# Substitutions in a minibinder against pyridoxamine 5'-phosphate oxidase

The target is pyridoxamine 5'-phosphate oxidase from Synergistota.

Target sequence: MRRLQEREREIAATVLGLLETQHVGVLGTYGSGSPYCSLVGFSFEPGLERLYFATTRATRKYANLSETGRVALLVDNRANREEDLHEASALTAVGPVRELAGPERERAAAVHKARHPSLADFVDSPTTALLALDAERYFLVRRFQEVMVLEIAP

Starting binder: DYLEAIKKVDLSGLSEEEKQTFYDLAEDLSYMKGYLDPEEYAAEAAVYLEQARKQSEKVYKALKEFLEIS

The two are predicted to dock like this:
Amino acid sequence: MRRLQEREREIAATVLGLLETQHVGVLGTYGSGSPYCSLVGFSFEPGLERLYFATTRATRKYANLSETGRVALLVDNRANREEDLHEASALTAVGPVRELAGPERERAAAVHKARHPSLADFVDSPTTALLALDAERYFLVRRFQEVMVLEIAP
Amino acid sequence: DYLEAIKKVDLSGLSEEEKQTFYDLAEDLSYMKGYLDPEEYAAEAAVYLEQARKQSEKVYKALKEFLEIS
């Protein structure tokens, strides 16, 4: 029991460290029978339960997430070098996604703008959706073949 | 900067699918520009331009205009 709780805290600390140090991730969406990967700037709540990203509503990522309501977000610290196979860390957060509106949108926008001040006008544009990923679990890969899972919501 | 560039690009001749592809590529490139050094960004932009050309000359021209503005 104690060892399992310590391991969960270590995994969570590593996940938080990646989220704190990285700014752009790869968003995985699915729609019309096809997966699609694209880039987003992200922000997050420190409890690891929720991540935010913004996109124009005219994009394929928006059409896909509107259709299927679930996404994956990959965040890593790789520089696409040979040593990355053994030294880098990557996480994938998975869960349902929803478009934010009203007071909840305003609170998330403040978090997102604090993380990405250069995106403030983009976030405030009427053509921009602000999305919340309600993280159900994180998959963490560290060192070659070290795979760990952190469950957030049942 | 991104919003200003997008406003200046003429998309009127593009189909809805072509517009979607344009927004996909332009948004990706705007995120890359923030986090890649200029030489790496230029290489990625060239790859994205060639992808656009293979799909639609209209998307290629729109994306090229976007890159010149931004």
């Amino acid at each position: 029991m104690r060892r399992l709780q310590e391991r969960e805290r270590e995994i969570a600390a590593t996940v938080l460290g990646l989220l704190e140090t990285q700014h752009v991730g790869v968003l995985g969406t699915y729609g019309s029978g096809s997966p699609y990967c694209s880039l987003v700037g992200f922000s997050f709540e420190p409890g690891l339960e929720r991540l935010y990203f913004a996109t124009t509503r005219a994009t394929r990522k928006y059409a896909n997430l509107s259709e299927t309501g679930r996404v994956a977000l990959l965040v890593d610290n790789r520089a696409n070098r040979e040593e990355d196979l053994h030294e880098a860390s990557a996480l994938t957060a998975v869960g349902p996604v929803r478009e934010l509106a009203g007071p909840e949108r305003e609170r998330a926008a403040a978090v997102h703008k604090a993380r990405h001040p250069s995106l403030a006008d983009f976030v405030d544009s009427p053509t921009t959706a602000l999305l919340a990923l309600d993280a159900e679990r994180y998959f963490l890969v560290r060192r070659f073949q070290e795979v760990m899972v952190l469950e957030i919501a049942p | 900067d991104y919003l200003e560039a997008i406003k200046k690009v003429d998309l009127s001749g593009l189909s809805e699918e072509e517009k979607q592809t344009f927004y996909d590529l332009a948004e990706d490139l705007s995120y890359m520009k923030g986090y890649l050094d200029p030489e790496e960004y230029a290489a990625e932009a060239a790859v994205y331009l060639e992808q656009a050309r293979k799909q639609s000359e209209k998307v290629y021209k729109a994306l090229k205009e976007f890159l010149e503005i931004s």

All structures and binding outcomes here are computed, and none has been measured.

## Trial 1: D28W + Y35T

On binder helix 2, Asp28 touches target Ser38 and hydrogen-bonds to the Leu39 backbone, while Tyr35 rests against target His23 and Val24. What happens with tryptophan and threonine in their places?

The design ranks far below the start and has no reliable pose. Added bulk at 28 or lost ring packing at 35 could be responsible.

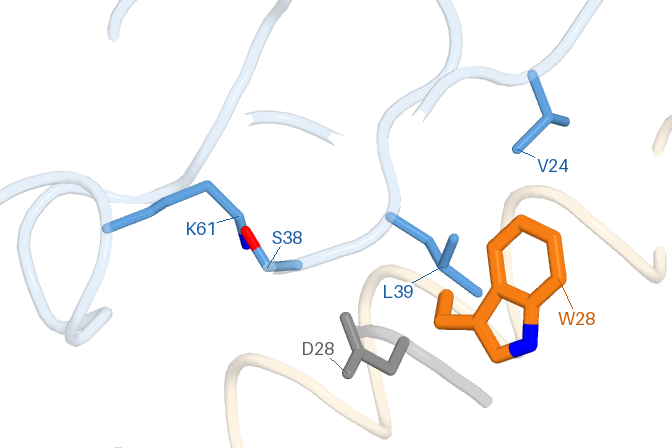
D28W near target Val24, Ser38, Leu39 and Lys61, with the old side chain gray, the new one orange and target residues blue. Dashes in these pictures mark polar contacts in a single prediction; the discussion ignores those that don't recur across predictions.

## Trial 2: S30M

Binder Ser30, also on helix 2, makes no lasting contact with the target. What does a longer, nonpolar methionine do here?

The modelled interface improves, and this design becomes the reference for subsequent edits. Met30 reaches target Leu119 and Phe122, probably covering a hydrophobic patch too distant for serine.

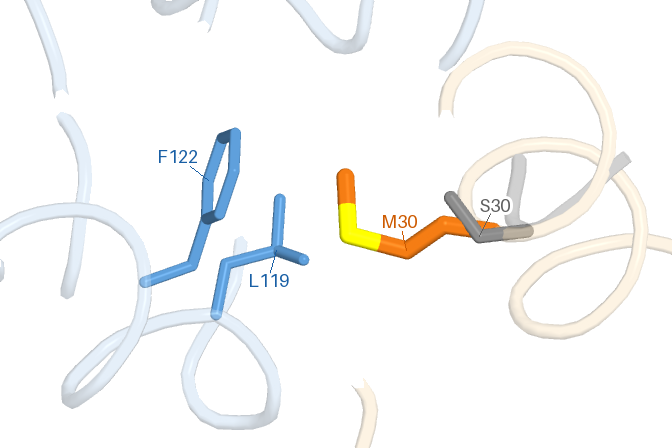
S30M with target Leu119 and Phe122.

## Trial 3: Y23L + E27S

Binder Tyr23 lies against target Ala58. Glu27 hydrogen-bonds to target Thr55 and Thr56 and forms a salt bridge with Lys61. How do the smaller leucine and serine fare?

Computed binding goes down sharply. Leu23 still touches Ala58, but Ser27 manages only a hydrogen bond to Lys61. Losing the threonine bonds and the charge is the likelier cause, though the pair is untested separately.

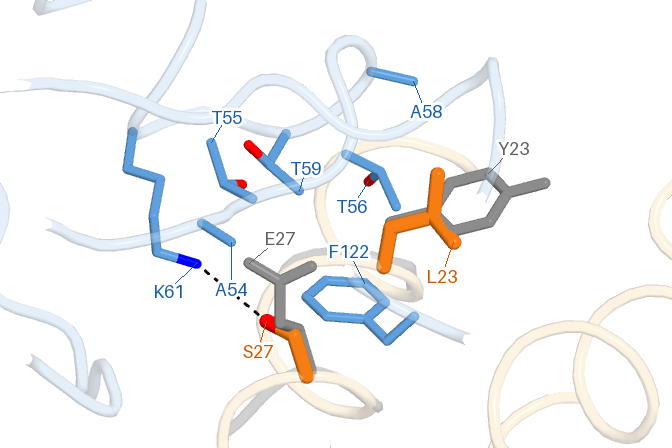
E27S and Y23L near target Thr55, Thr56, Ala58 and Lys61.

## Trial 4: Q20I + D28W + Y31T

Binder Gln20 touches target Thr59 and hydrogen-bonds to Arg60, and Asp28 bonds to the Leu39 backbone. Tyr31 covers target Leu39, Val40, Gly41 and Leu119 and bonds to the Ala54 backbone. What follows from replacing all three?

The predicted effect is strongly negative. Ile20 and Trp28 retain packing without the hydrogen bonds, and Thr31 only grazes the target. Any of these losses may contribute.

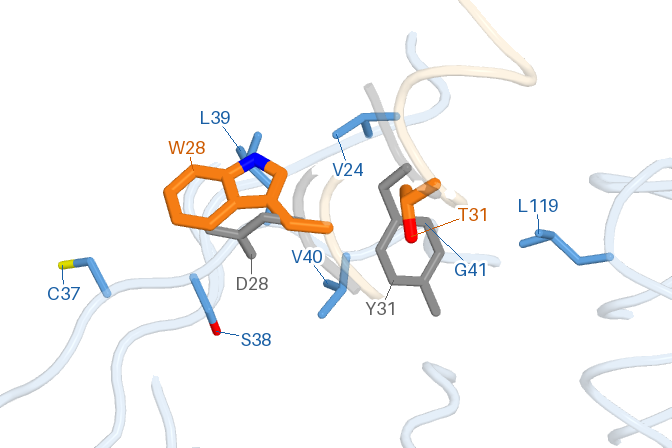
Y31T and D28W near target Val24, Leu39, Val40, Gly41 and Leu119.

## Trial 5: D24N + E27Q

Binder Asp24 touches target Tyr36 and forms a salt bridge with Arg60, as Glu27 does with Lys61. Can neutral amides of similar shape stand in?

The variant ranks much lower, with no dependable placement on the target. Amides can hydrogen-bond but cannot form salt bridges, which suggests that this basic patch favors negative charge at one or both positions.

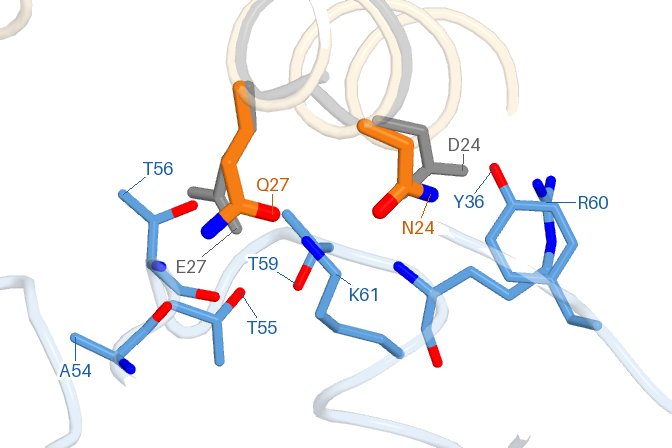
E27Q and D24N, laid onto the earlier design's pose, near target Tyr36, Thr55, Thr56, Arg60 and Lys61.

## Trial 6: D1S + Q20L

At the binder's N-terminus, Asp1 sits near the like charge of target Asp121. Gln20 lies along target Thr59 and Arg60, hydrogen-bonding to the latter. What comes of serine and leucine?

The pair is predicted to stabilize the complex and enters the reference. Ser1 makes no persistent contact, and Leu20 keeps the packing. Target Arg60 trades its salt bridge with binder Asp24 for one with Glu17 and gains a hydrogen bond from Thr21. Either reduced repulsion or this rearrangement could explain the gain.

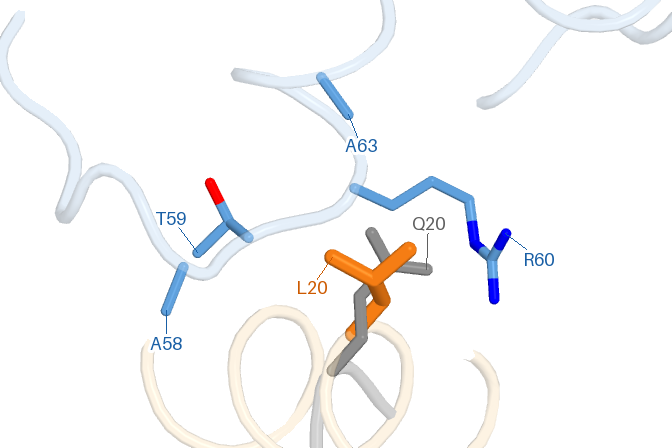
Q20L with target Ala58, Thr59, Arg60 and Ala63.

## Trial 7: Y23H + I69L

Binder Tyr23 now touches target Ala58 and Thr59, while Ile69, on helix 4, has no regular target partner. Do histidine and leucine change anything?

The modelled interface deteriorates. His23 touches only Ala58, and neighboring Asp24 loses target Thr59 and Lys61 while regaining its Arg60 salt bridge. Leu69 stays off the interface. The shifted contacts may matter, but neither substitution is isolated.

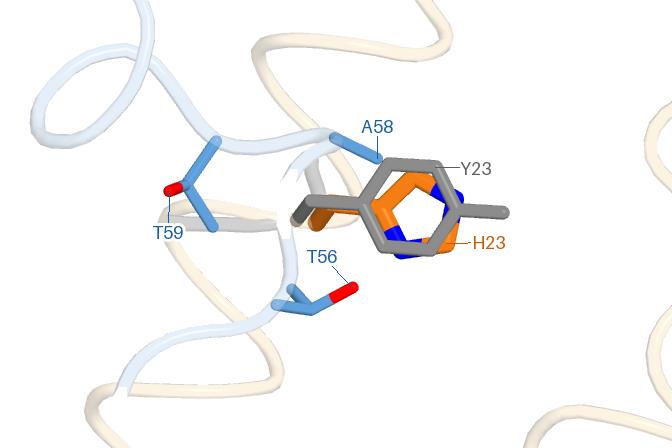
Y23H with target Thr56, Ala58 and Thr59.

## Trial 8: L3F + G34A + L67V

Binder Leu3, on helix 1, contacts target Asp121, Phe122 and Ser125. Gly34 on helix 2 and Leu67 on helix 4 have no stable target contacts. What do phenylalanine, alanine and valine bring?

Computed binding goes up, and all three carry forward. Phe3 touches Thr56, Phe122 and Ser125, Ala34 brushes target Ser118 and Leu119, and Val67 remains uninvolved. Aromatic packing or alanine's greater helix preference might help, but the credit cannot be divided.

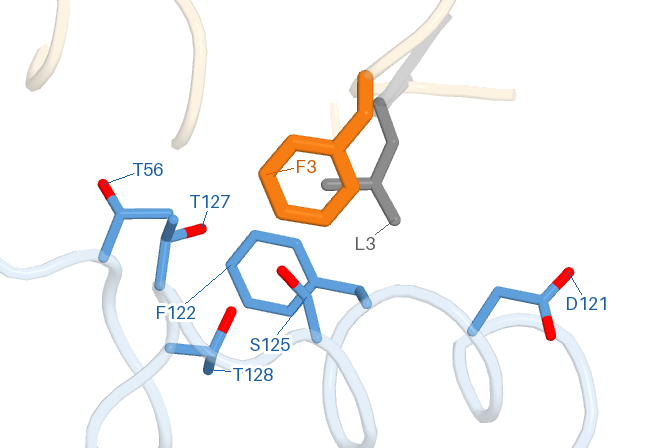
L3F near target Thr56, Asp121, Phe122 and Ser125.

## Trial 9: Y35N

In the reference, binder Tyr35 lies against target His23, Val24 and His116, and hydrogen-bonds to His116. Will a small polar asparagine serve?

The predicted effect is large and negative. Asn35 holds no consistent contact, apparently being too short to reach the surface that the ring covers.

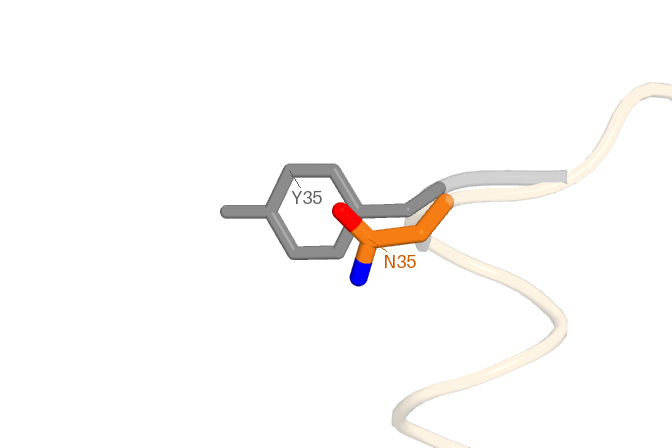
Y35N, with the old binder laid onto the new pose and no target residue close enough to draw.

## Trial 10: F3L + E17D + Y23H

Binder Phe3 touches target Thr56, Phe122 and Ser125, Glu17 pairs with Arg60, and Tyr23 meets Ala58 and Thr59. What if each becomes smaller?

The ranking is essentially unchanged, and the reference stays. Leu3 loses Thr56, but Asp17 keeps the salt bridge and His23 keeps both partners. Unless their effects cancel, these positions have some latitude, so neither Phe3 nor Tyr23 looks indispensable.

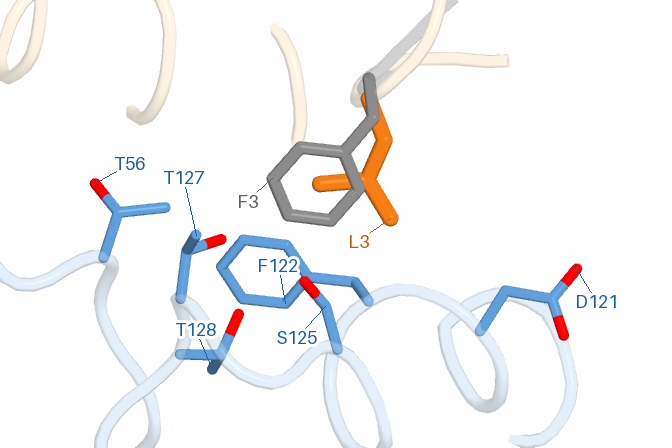
F3L near target Thr56, Phe122 and Ser125.

## Trial 11: T21D + D24V

Binder Thr21 hydrogen-bonds to target Arg60. Asp24 touches target Tyr36 and Thr59, bonds to the Arg60 and Lys61 backbone, and forms a salt bridge with Lys61. What does moving the acid along the helix do?

This design ranks lower. Asp21 gains a salt bridge with Arg60, but Val24 retains only Tyr36. The new charge pair probably cannot replace the backbone bonds and the link to Lys61.

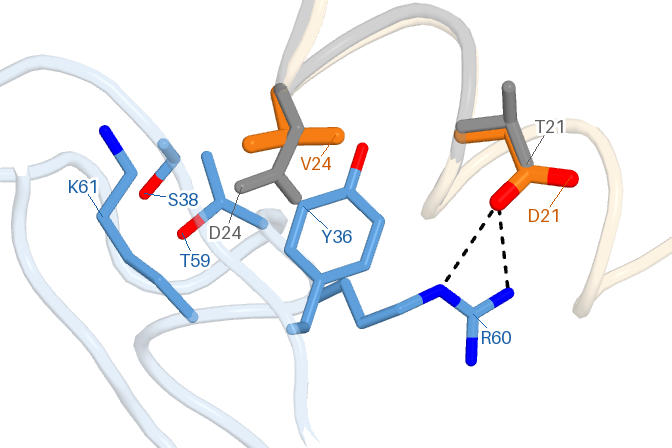
D24V and T21D near target Tyr36, Thr59, Arg60 and Lys61.

## Trial 12: E27D

Binder Glu27 bonds to target Thr55, Thr56 and Lys61 and lies against Thr55, Thr59 and Phe122. How much does one methylene group matter?

Computed binding goes down steeply. Asp27 preserves the hydrogen bonds and salt bridge but loses packing with Thr55 and Phe122, while binder Tyr23 and Asp24 slip off Thr59. The shorter acid may satisfy its partners only by disturbing the surrounding fit.

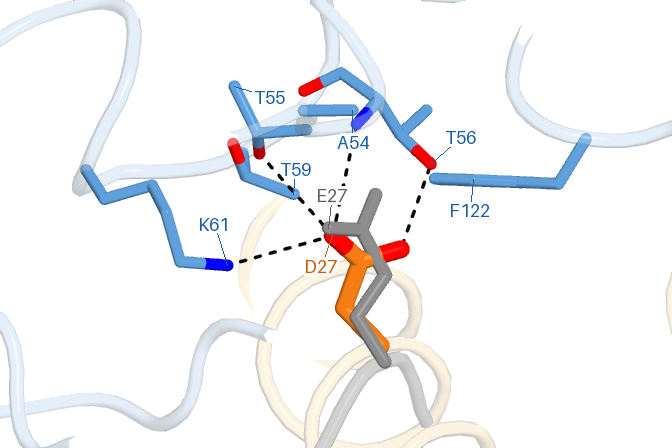
E27D near target Thr55, Thr56, Thr59, Lys61 and Phe122.

## Trial 13: Y35L

Binder Tyr35 spans target His23, Val24 and His116. How does a nonpolar leucine compare?

The modelled interface deteriorates, though less than with asparagine. Leu35 keeps Val24 but loses both histidines. Hydrophobic packing seems to supply part of tyrosine's contribution, with the ring and hydroxyl providing the rest.

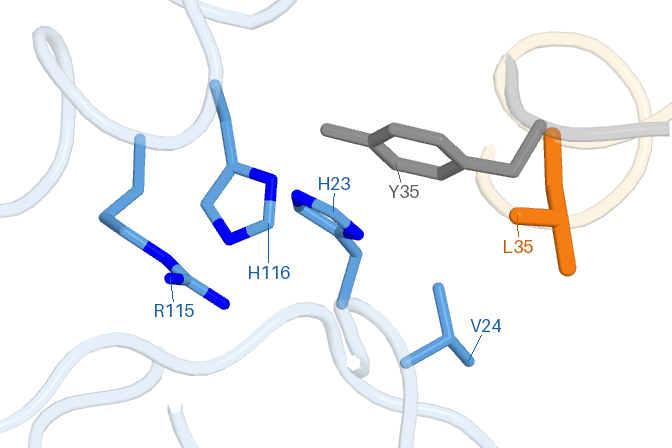
Y35L with target His23, Val24, Arg115 and His116.

## Trial 14: D28F

Binder Asp28 touches target Leu39 and hydrogen-bonds to its backbone. Does an aromatic ring suit this neighbor?

The substitution is predicted to destabilize the complex greatly. Phe28 touches Leu39 but cannot make the hydrogen bond, and binder Met32 loses its Leu39 contact. As both tryptophan variants also suggest, this site seems to favor a compact polar group.

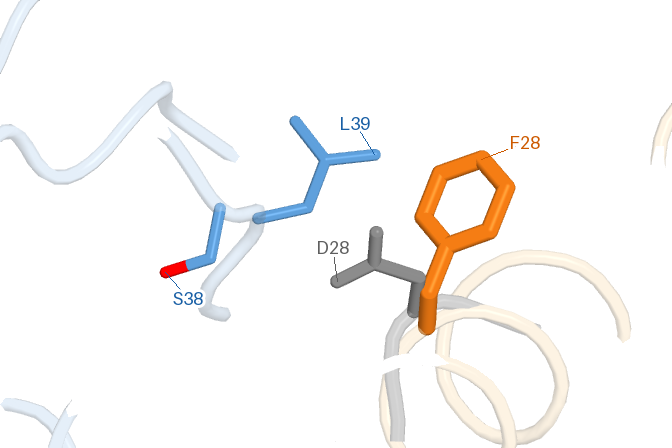
D28F with target Ser38 and Leu39.

## Trial 15: E17K + D28N + Y31E

Binder Glu17 pairs with target Arg60, Asp28 bonds to the Leu39 backbone, and Tyr31 covers Leu39 through Gly41 and Leu119. What happens when all three change charge?

The design falls far below the reference in rank. Lys17 loses Arg60, while Asn28 preserves the backbone bond. Glu31 touches Val40 and bonds to the Gly41 backbone, but gives up Leu39, Leu119 and the Ala54 bond. The lost ring and reversed charge are plausible causes, though Asn28 cannot be cleared.

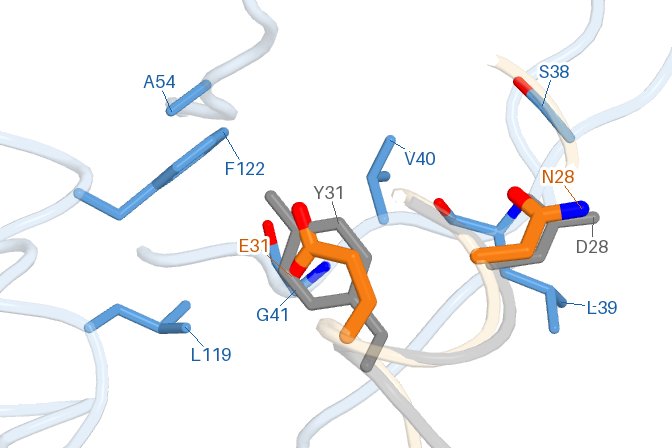
Y31E and D28N near target Leu39, Val40, Gly41, Ala54 and Leu119.

## Trial 16: L25I + E27Y + Y35K

Binder Leu25 skims target Tyr36, Glu27 bonds to Thr55, Thr56 and Lys61, and Tyr35 meets His23, Val24 and His116. How do isoleucine, tyrosine and lysine perform?

The predicted effect is heavily negative, and no credible pose emerges. Positions 27 and 35 are each sensitive when changed alone, so they are likelier causes than position 25.

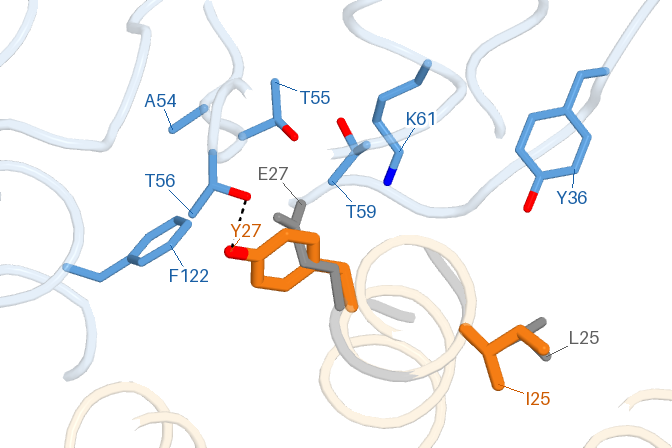
E27Y and L25I near target Tyr36, Thr55, Thr56 and Lys61.

## What the target wants from a binder

The best design comes from trial 8 and carries D1S + L3F + Q20L + S30M + G34A + L67V. It ranks far above the start, with a confidently predicted interface.

Final binder: SYFEAIKKVDLSGLSEEEKLTFYDLAEDLMYMKAYLDPEEYAAEAAVYLEQARKQSEKVYKALKEFVEIS

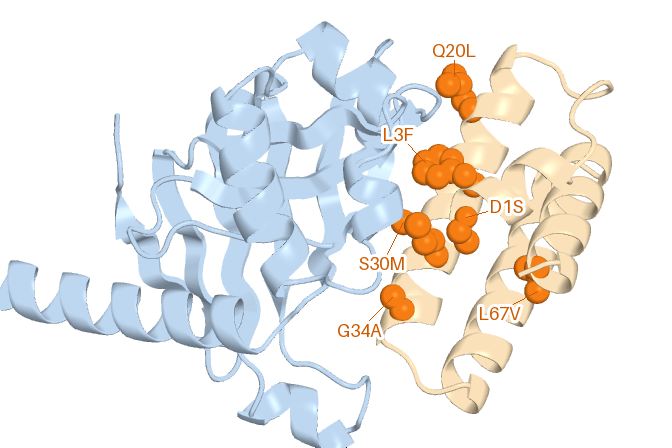
The final complex, with the target pale blue, the binder pale orange and side chains that differ from the start as orange spheres.

Binder helix 2 carries most of the interface. The predictions favor glutamate at 27, for both its charge and its reach toward target Thr55, Thr56 and Lys61. They also favor aspartate at 28 against the Leu39 backbone, methionine at 30 over Leu119 and Phe122, and tyrosine at 35 against His23, Val24 and His116.

Evidence from combined substitutions supports keeping binder Asp24 and an acid at 17 beside target Arg60 and Lys61, and Tyr31 over Leu39 through Gly41. Binder positions 3 and 23 appear more flexible, and Ser1 and Leu20 are favored as a pair.

The predictions argue against shortening or neutralizing binder Glu27, stripping the charge from Asp24, placing a bulky ring at 28, or removing the tyrosines at 31 and 35.